The target is a DUF4325 domain-containing protein from Alphaproteobacteria: MVEVNLAKATKGGSINNLSGKDRGIAVRRFLKIDEYDSSKEVVHVRVPDDMDVITPSFFQGLFSQSIVKLGGKDGFVNQYKFHANAELMKWINRGIDRSLMKRTALD

The starting binder is a 117-residue nanobody (VHH): QLQLVESGGGLVQAGGSLRLSCTASGSYNAAGWFRQGPGKEREFVAYIFSDDGGTEYADSVKGRFTISRDNAKNTLYLQMNSLKSEDTAVYYCAADAKGNESGSLVWGKGTRVTVSS

The site combines loops and helices of the target. One loop presents I15, N17, S19 and G20, while V53, P56 and W91 offer nonpolar surface, T55 and S57 offer hydroxyl groups, and the helical residues R94 and R98 bring positive charge.

All structures and binding outcomes here are computed from modelled interfaces, not measured. Numbering runs sequentially along each chain, without an antibody scheme. Each candidate edits the best design so far and is compared with it.

## Candidate 1

Would a binder with N to Y at position 29, G to S at position 54 and E to T at position 101 outcompete the starting design?

Prediction: Yes, plausibly it would. Binder N29 only grazes target G20 and S57, whereas the larger Y29 rests against target K21 and S57. Binder S54 adds a hydrogen bond to target R98, and position 101 gives up a faint contact with target K11. The aromatic packing may help, though this comparison cannot separate the edits. All three carry forward.

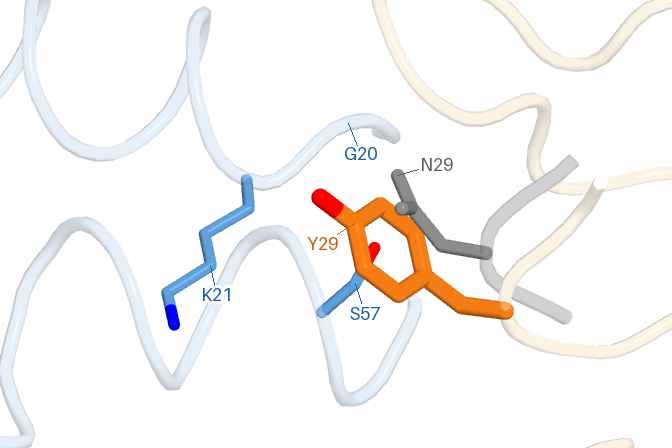
N to Y at position 29, with the old side chain gray, the new one orange, and target G20, K21 and S57 blue. Here and below, any dashes link polar atoms that lie close in one sampled model; the text goes by what most predictions agree on, which may be fewer bonds.

## Candidate 2

What happens to complex formation with T to E at position 101 and S to T at position 104?

Prediction: It is favoured, and both edits stay. Neither residue at binder position 101 holds a steady contact. Binder T104 keeps serine's packing against target I15 and its backbone hydrogen bond to S19, and now reaches N17 too. Threonine's extra methyl group may fit the loop more snugly, but the edit is not tested alone.

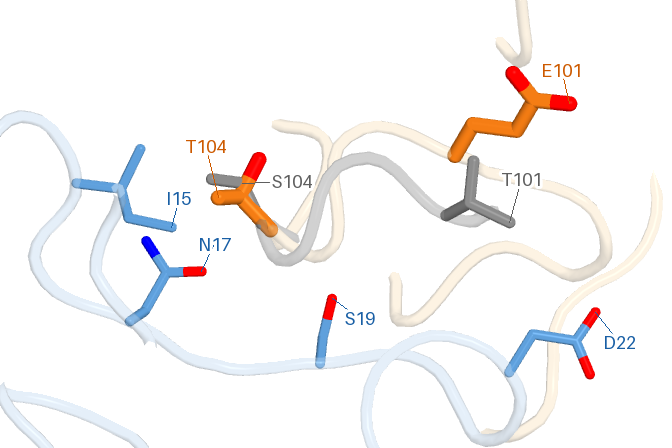
S to T at position 104 and T to E at position 101, with target I15, N17, S19 and D22.

## Candidate 3

Will E to Y at position 56 and G to D at position 103 let the binder engage the target more strongly?

Prediction: No, far less strongly, so neither is kept. Binder E56 forms a salt bridge with target R94, and binder G103 hydrogen-bonds to target S19, backbone to backbone. The candidate has no reliable modelled pose, but tyrosine lacks the charge for that bridge, and aspartate may crowd the backbone pairing.

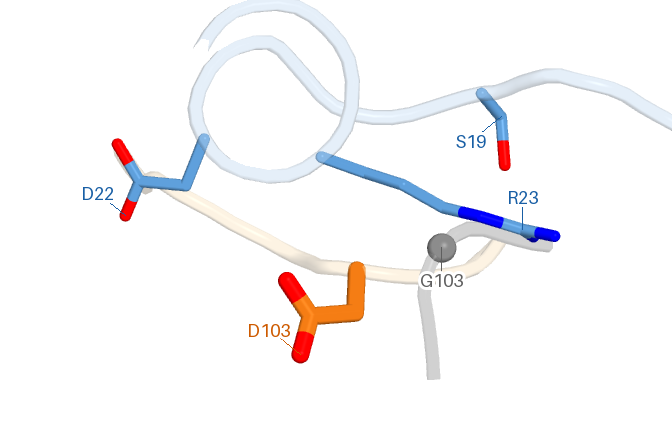
G to D at position 103, with target S19, D22 and R23.

## Candidate 4

How would you describe the impact of F to M at position 49 on binding?

Prediction: Strongly negative, most likely. Binder F49 lies against target P56 and R98, while methionine keeps only R98. Elsewhere, binder F34 loses target W91, and binder S102 loses its backbone hydrogen bond to target K11. A flat, rigid ring seems to span this patch better than a flexible chain. F49 stays.

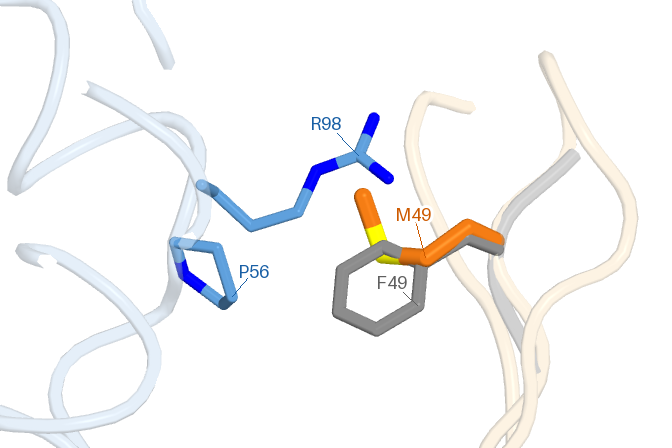
F to M at position 49, with target P56 and R98.

## Candidate 5

Are Y to H at position 47, D to Y at position 51 and G to Q at position 103 expected to increase affinity?

Prediction: No; a large decrease is expected, and the edits are dropped. They put at risk binder Y47's packing against target W91, binder D51's salt bridge to target R98, and the backbone pairing with target S19. With no trustworthy pose for the candidate, the main cause is unclear.

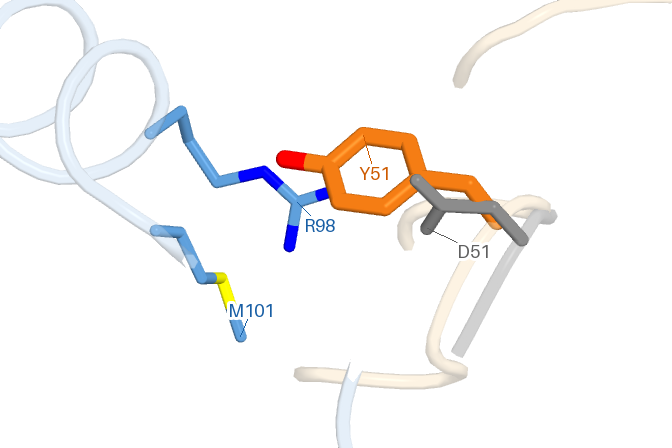
D to Y at position 51, laid onto the earlier design's pose, with target R98 and M101.

## Candidate 6

Would a binder with G to R at position 53, S to A at position 102 and G to R at position 103 outcompete the best design so far?

Prediction: No, plausibly it would lose by a wide margin. Binder G53 has no stable contact, but binder S102 and G103 use their backbones to hold target K11 and S19. The candidate cannot be placed confidently; a bulky arginine at 103 may obstruct that close approach. No edit is retained.

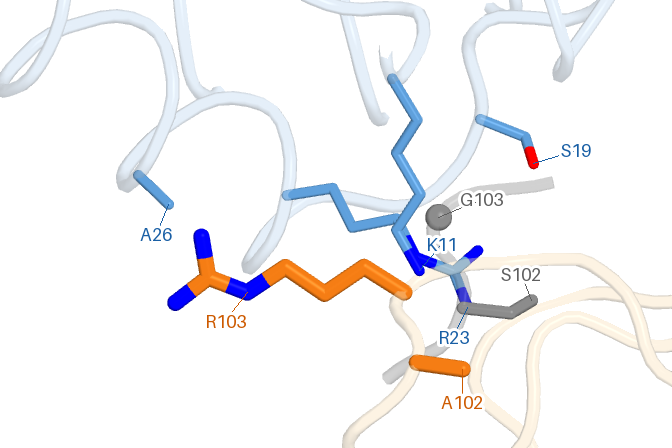
G to R at position 103 and S to A at position 102, with target K11, S19, R23 and A26.

## Candidate 7

What does T to P at position 104 do to complex formation?

Prediction: It is strongly disfavoured. Proline preserves the backbone hydrogen bond to target S19 but loses threonine's packing against I15 and N17. The bond from binder S102 to target K11 also disappears, suggesting that proline's constrained ring reshapes the binder loop. T104 remains.

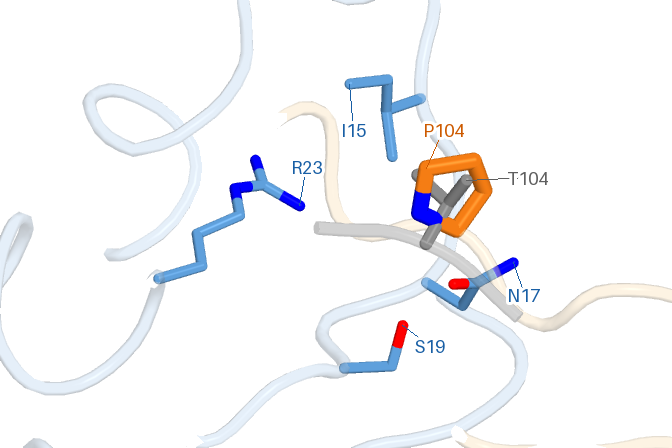
T to P at position 104, with target I15, N17, S19 and R23.

## Candidate 8

Will Y to R at position 47 let the binder engage the target more strongly?

Prediction: No, much less strongly. Binder Y47 packs against target W91, and the arginine version yields no dependable pose. Trading an aromatic ring for a positive charge probably suits this spot poorly, given the target's nearby R94. Y47 is kept.

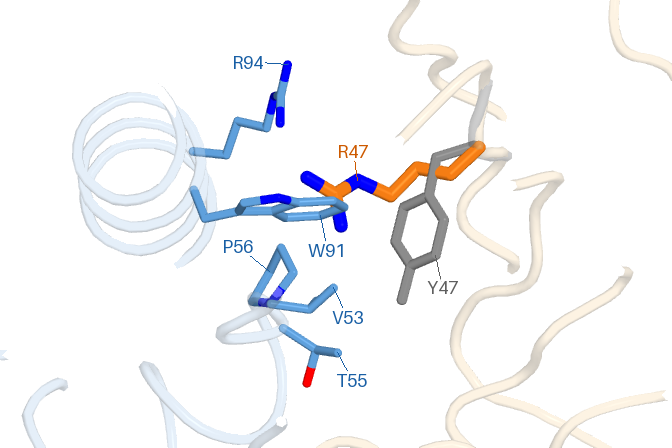
Y to R at position 47, laid onto the earlier design's pose, with target V53, T55, P56, W91 and R94.

## Candidate 9

What is the impact of S to G at position 54 on binding?

Prediction: Positive, most likely, and glycine carries forward. Binder S54 hydrogen-bonds to target R98, which G54 hardly reaches, so the contacts do not explain the gain. Glycine may ease a turn in the binder's backbone. The result also suggests that serine was not what helped candidate 1.

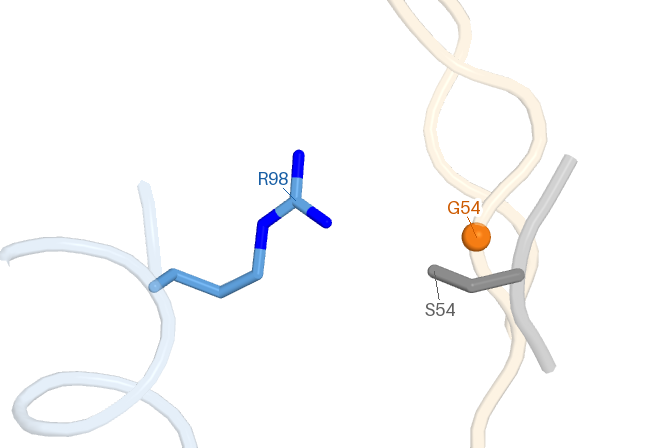
S to G at position 54, with target R98.

## Candidate 10

Are Y to W at position 29, F to E at position 49 and G to Y at position 103 expected to raise affinity?

Prediction: No; a steep drop is expected, and none is adopted. The binder shifts. Its W29 trades target K21 and S57 for S19 and R23, its E49 leaves target P56 and R98 to hydrogen-bond with T55 and S57, and its Y103 pairs with the backbone of target N16 and N17 instead of S19. Binder F34 loses target V53 and W91, and binder R42 loses its salt bridge to target D52. The new contacts apparently cannot make up for the old.

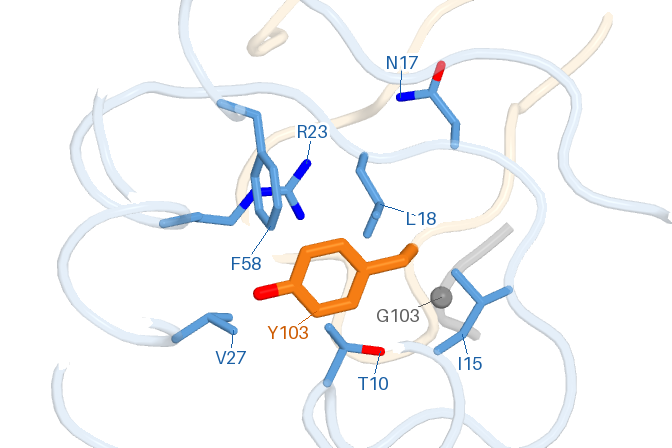
G to Y at position 103, with the old binder laid onto the new pose and target residues including T10, I15, N17, L18 and R23.

## Candidate 11

Would a binder with Y to T at position 29 outcompete the best design so far?

Prediction: No, plausibly it would lose heavily. Binder Y29 covers target G20, K21 and S57, while the threonine candidate finds no convincing placement. Like the starting asparagine, threonine is probably too short to cover that surface. Y29 stays.

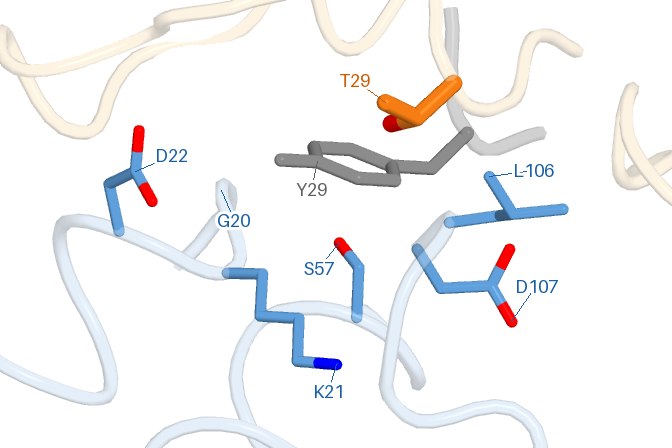
Y to T at position 29, with target residues including G20, K21, D22 and S57.

## Candidate 12

How does complex formation respond to D to F at position 96 and G to W at position 103?

Prediction: It is heavily disfavoured, and both edits are discarded. Binder D96 hydrogen-bonds to target T55, S57 and the backbone of G20, a network that phenylalanine's side chain cannot make. Tryptophan may also disturb the backbone pairing with target S19. The new pose is too uncertain to confirm either explanation.

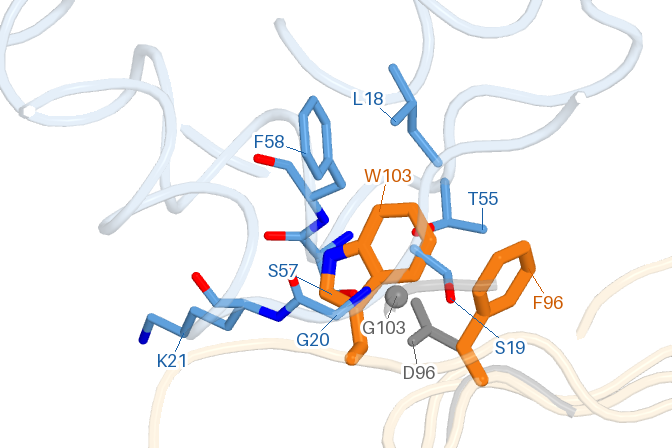
D to F at position 96 and G to W at position 103, laid onto the earlier design's pose, with target residues including S19, G20, T55 and S57.

## Candidate 13

Will Y to W at position 29, Y to T at position 47 and T to N at position 104 make the binder engage more strongly?

Prediction: No, far less strongly. Each edit replaces a packing residue: binder Y29 against target G20, K21 and S57, binder Y47 against target P56 and W91, and binder T104 against target I15 and N17. No reliable pose emerges, and a poorer fit at any of these could be responsible. The edits are set aside.

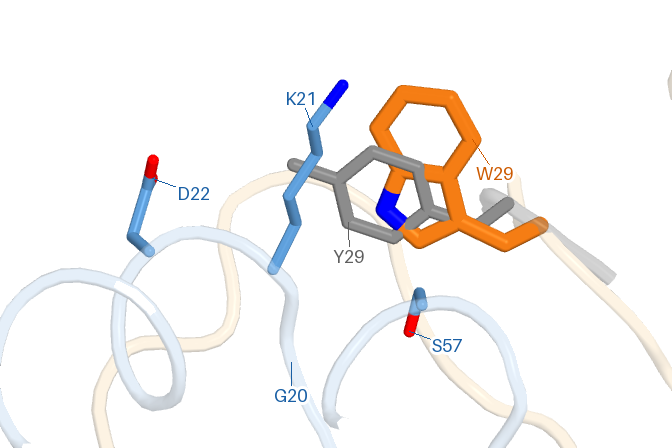
Y to W at position 29, with target G20, K21, D22 and S57.

## Candidate 14

How would S to D at position 102 and G to M at position 103 affect binding?

Prediction: Very negatively, most likely, so neither is kept. Binder D102 gains a salt bridge to target K11, and binder M103 nestles against target I15, L18 and R23. However, the backbone hydrogen bonds from these positions to target K11 and S19 are gone. Aligning the two loops may matter more than adding side-chain contacts.

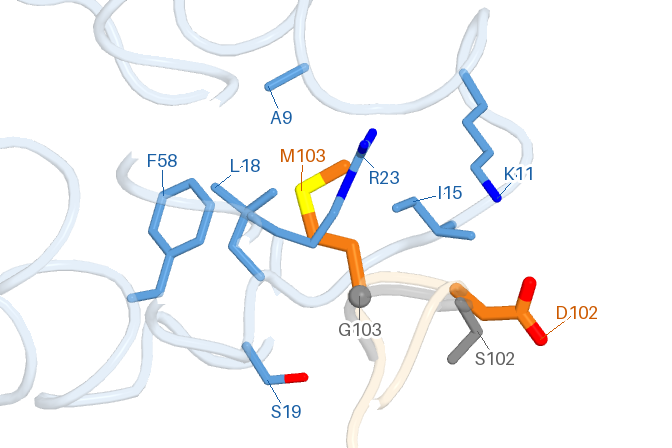
G to M at position 103 and S to D at position 102, with target residues including K11, I15, L18, S19 and R23.

## Candidate 15

Are A to V at position 30 and T to P at position 104 expected to increase affinity?

Prediction: No; a large decrease is expected. Binder A30 makes no lasting contact, whereas binder T104 sits against target I15 and N17. The candidate's pose is unresolved. Proline alone fares badly in candidate 7 and could account for this result, leaving valine's effect unknown. Both edits are dropped.

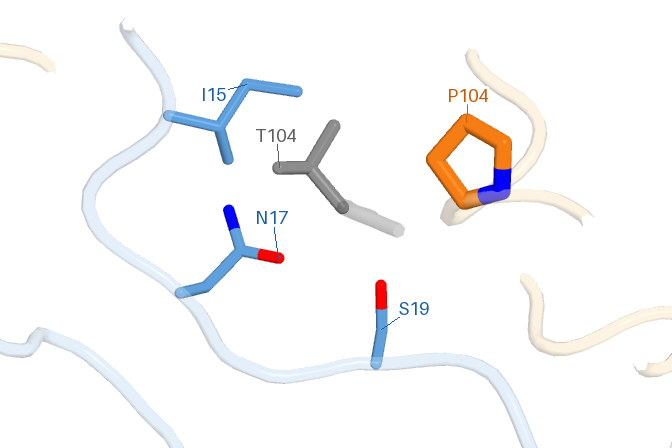
T to P at position 104, with target I15, N17 and S19.

## Candidate 16

Would a binder with L to Y at position 105 outcompete the best design so far?

Prediction: No, plausibly it would fall far behind. Binder L105 fits among target N17, S19, V53 and T55, while its backbone hydrogen-bonds to the first two. Tyrosine gives no credible pose, perhaps because its long, rigid side chain overfills this space. L105 remains.

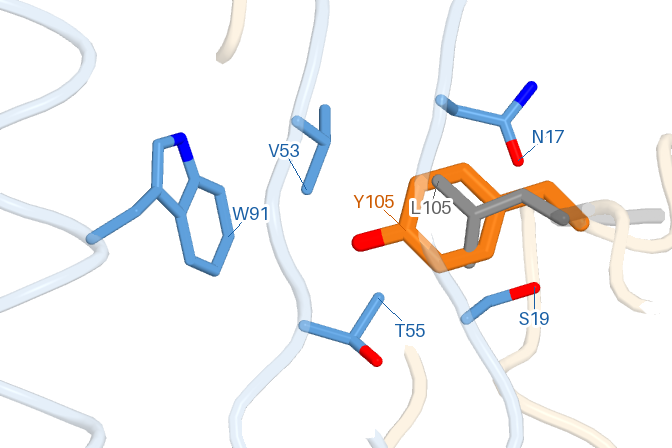
L to Y at position 105, with target N17, S19, V53, T55 and W91.

## Candidate 17

What happens to complex formation with D to G at position 52 and E to R at position 101?

Prediction: It is strongly disfavoured, and neither edit carries forward. Glycine removes binder D52's salt bridge to target R98, while binder position 101 only skims target K11 either way. Binder D96 also stops packing against target S19. Both edits make the binder less negative, which probably suits this basic surface poorly.

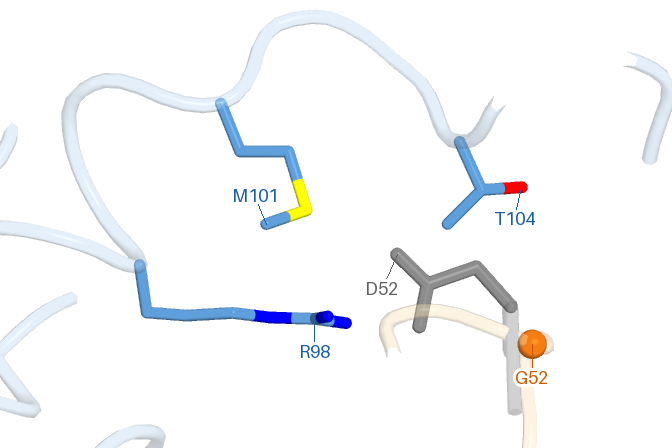
D to G at position 52, with target R98, M101 and T104.

## Candidate 18

Will Y to H at position 29, Y to F at position 47 and G to D at position 103 strengthen engagement?

Prediction: No, it becomes much weaker, so none is retained. In a shifted pose, binder H29 merely brushes target S57, binder F47 keeps target W91 but loses P56, and binder D103 no longer hydrogen-bonds to target S19. Binder F34 and F44 lose some packing, and binder E101 approaches the like-charged target D22. The damage appears spread across the interface.

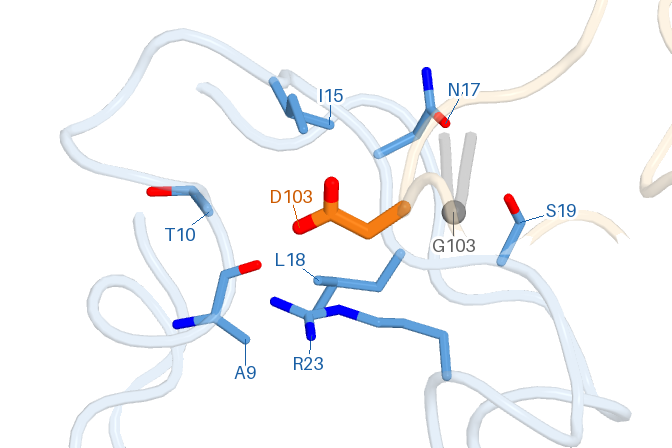
G to D at position 103, with target residues including I15, N17, L18, S19 and R23.

## Candidate 19

How would you describe the impact of F to R at position 49 on binding?

Prediction: Strongly negative, most likely. Binder F49's ring contacts target P56 and R98, and with arginine the complex cannot be modelled confidently. As with methionine, losing the ring is a likely cause, and repulsion from target R98 may add to it. F49 stays.

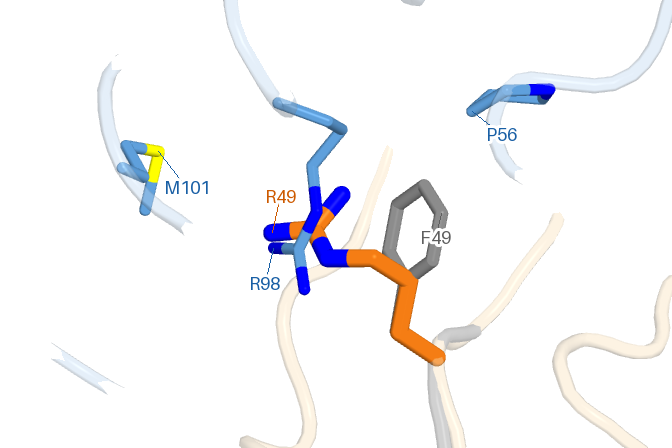
F to R at position 49, laid onto the earlier design's pose, with target P56, R98 and M101.

## What this target wants

The best design overall is candidate 9: QLQLVESGGGLVQAGGSLRLSCTASGSYYAAGWFRQGPGKEREFVAYIFSDDGGTEYADSVKGRFTISRDNAKNTLYLQMNSLKSEDTAVYYCAADAKGNESGTLVWGKGTRVTVSS

It differs from the start by N to Y at position 29 and S to T at position 104. It is predicted to bind far better than the start, with moderate confidence in the modelled interface.

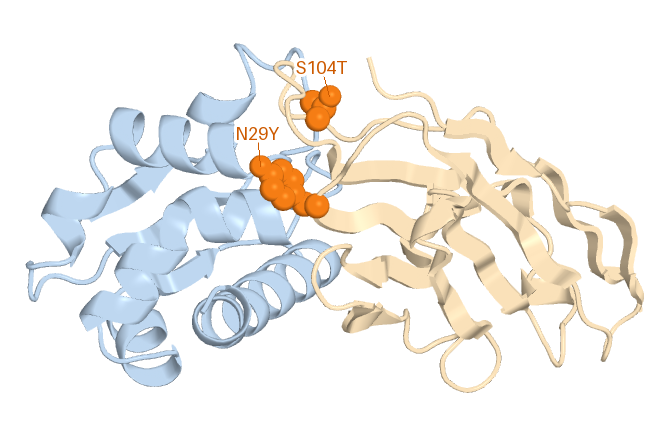
The whole final complex, with the target pale blue, the binder pale orange and side chains that differ from the start as orange spheres.

The predictions favour aromatic rings on the binder: Y29 against target G20, K21 and S57, Y47 against target P56 and W91, and F49 against target P56 and R98. Single edits that remove any of these rings bring large predicted losses. Binder F34 and F44 extend the packing around target W91, though neither is varied.

They also favour complementary charges and polar groups. Binder D51 and D52 meet target R98, binder E56 meets target R94, and binder D96 hydrogen-bonds to target G20, T55 and S57. Support for these acidic residues comes from contacts and combined edits, so their individual weight is less certain.

Along the target loop around S19, the predictions favour a close backbone fit from binder S102 and G103, followed by T104 and L105 for packing. Every candidate that replaces G103 fares far worse, although always alongside other edits. The models argue against bulk at 103, proline at 104, tyrosine at 105 and arginine at 47 or 49, and against trading the loop's backbone hydrogen bonds for extra side-chain contacts.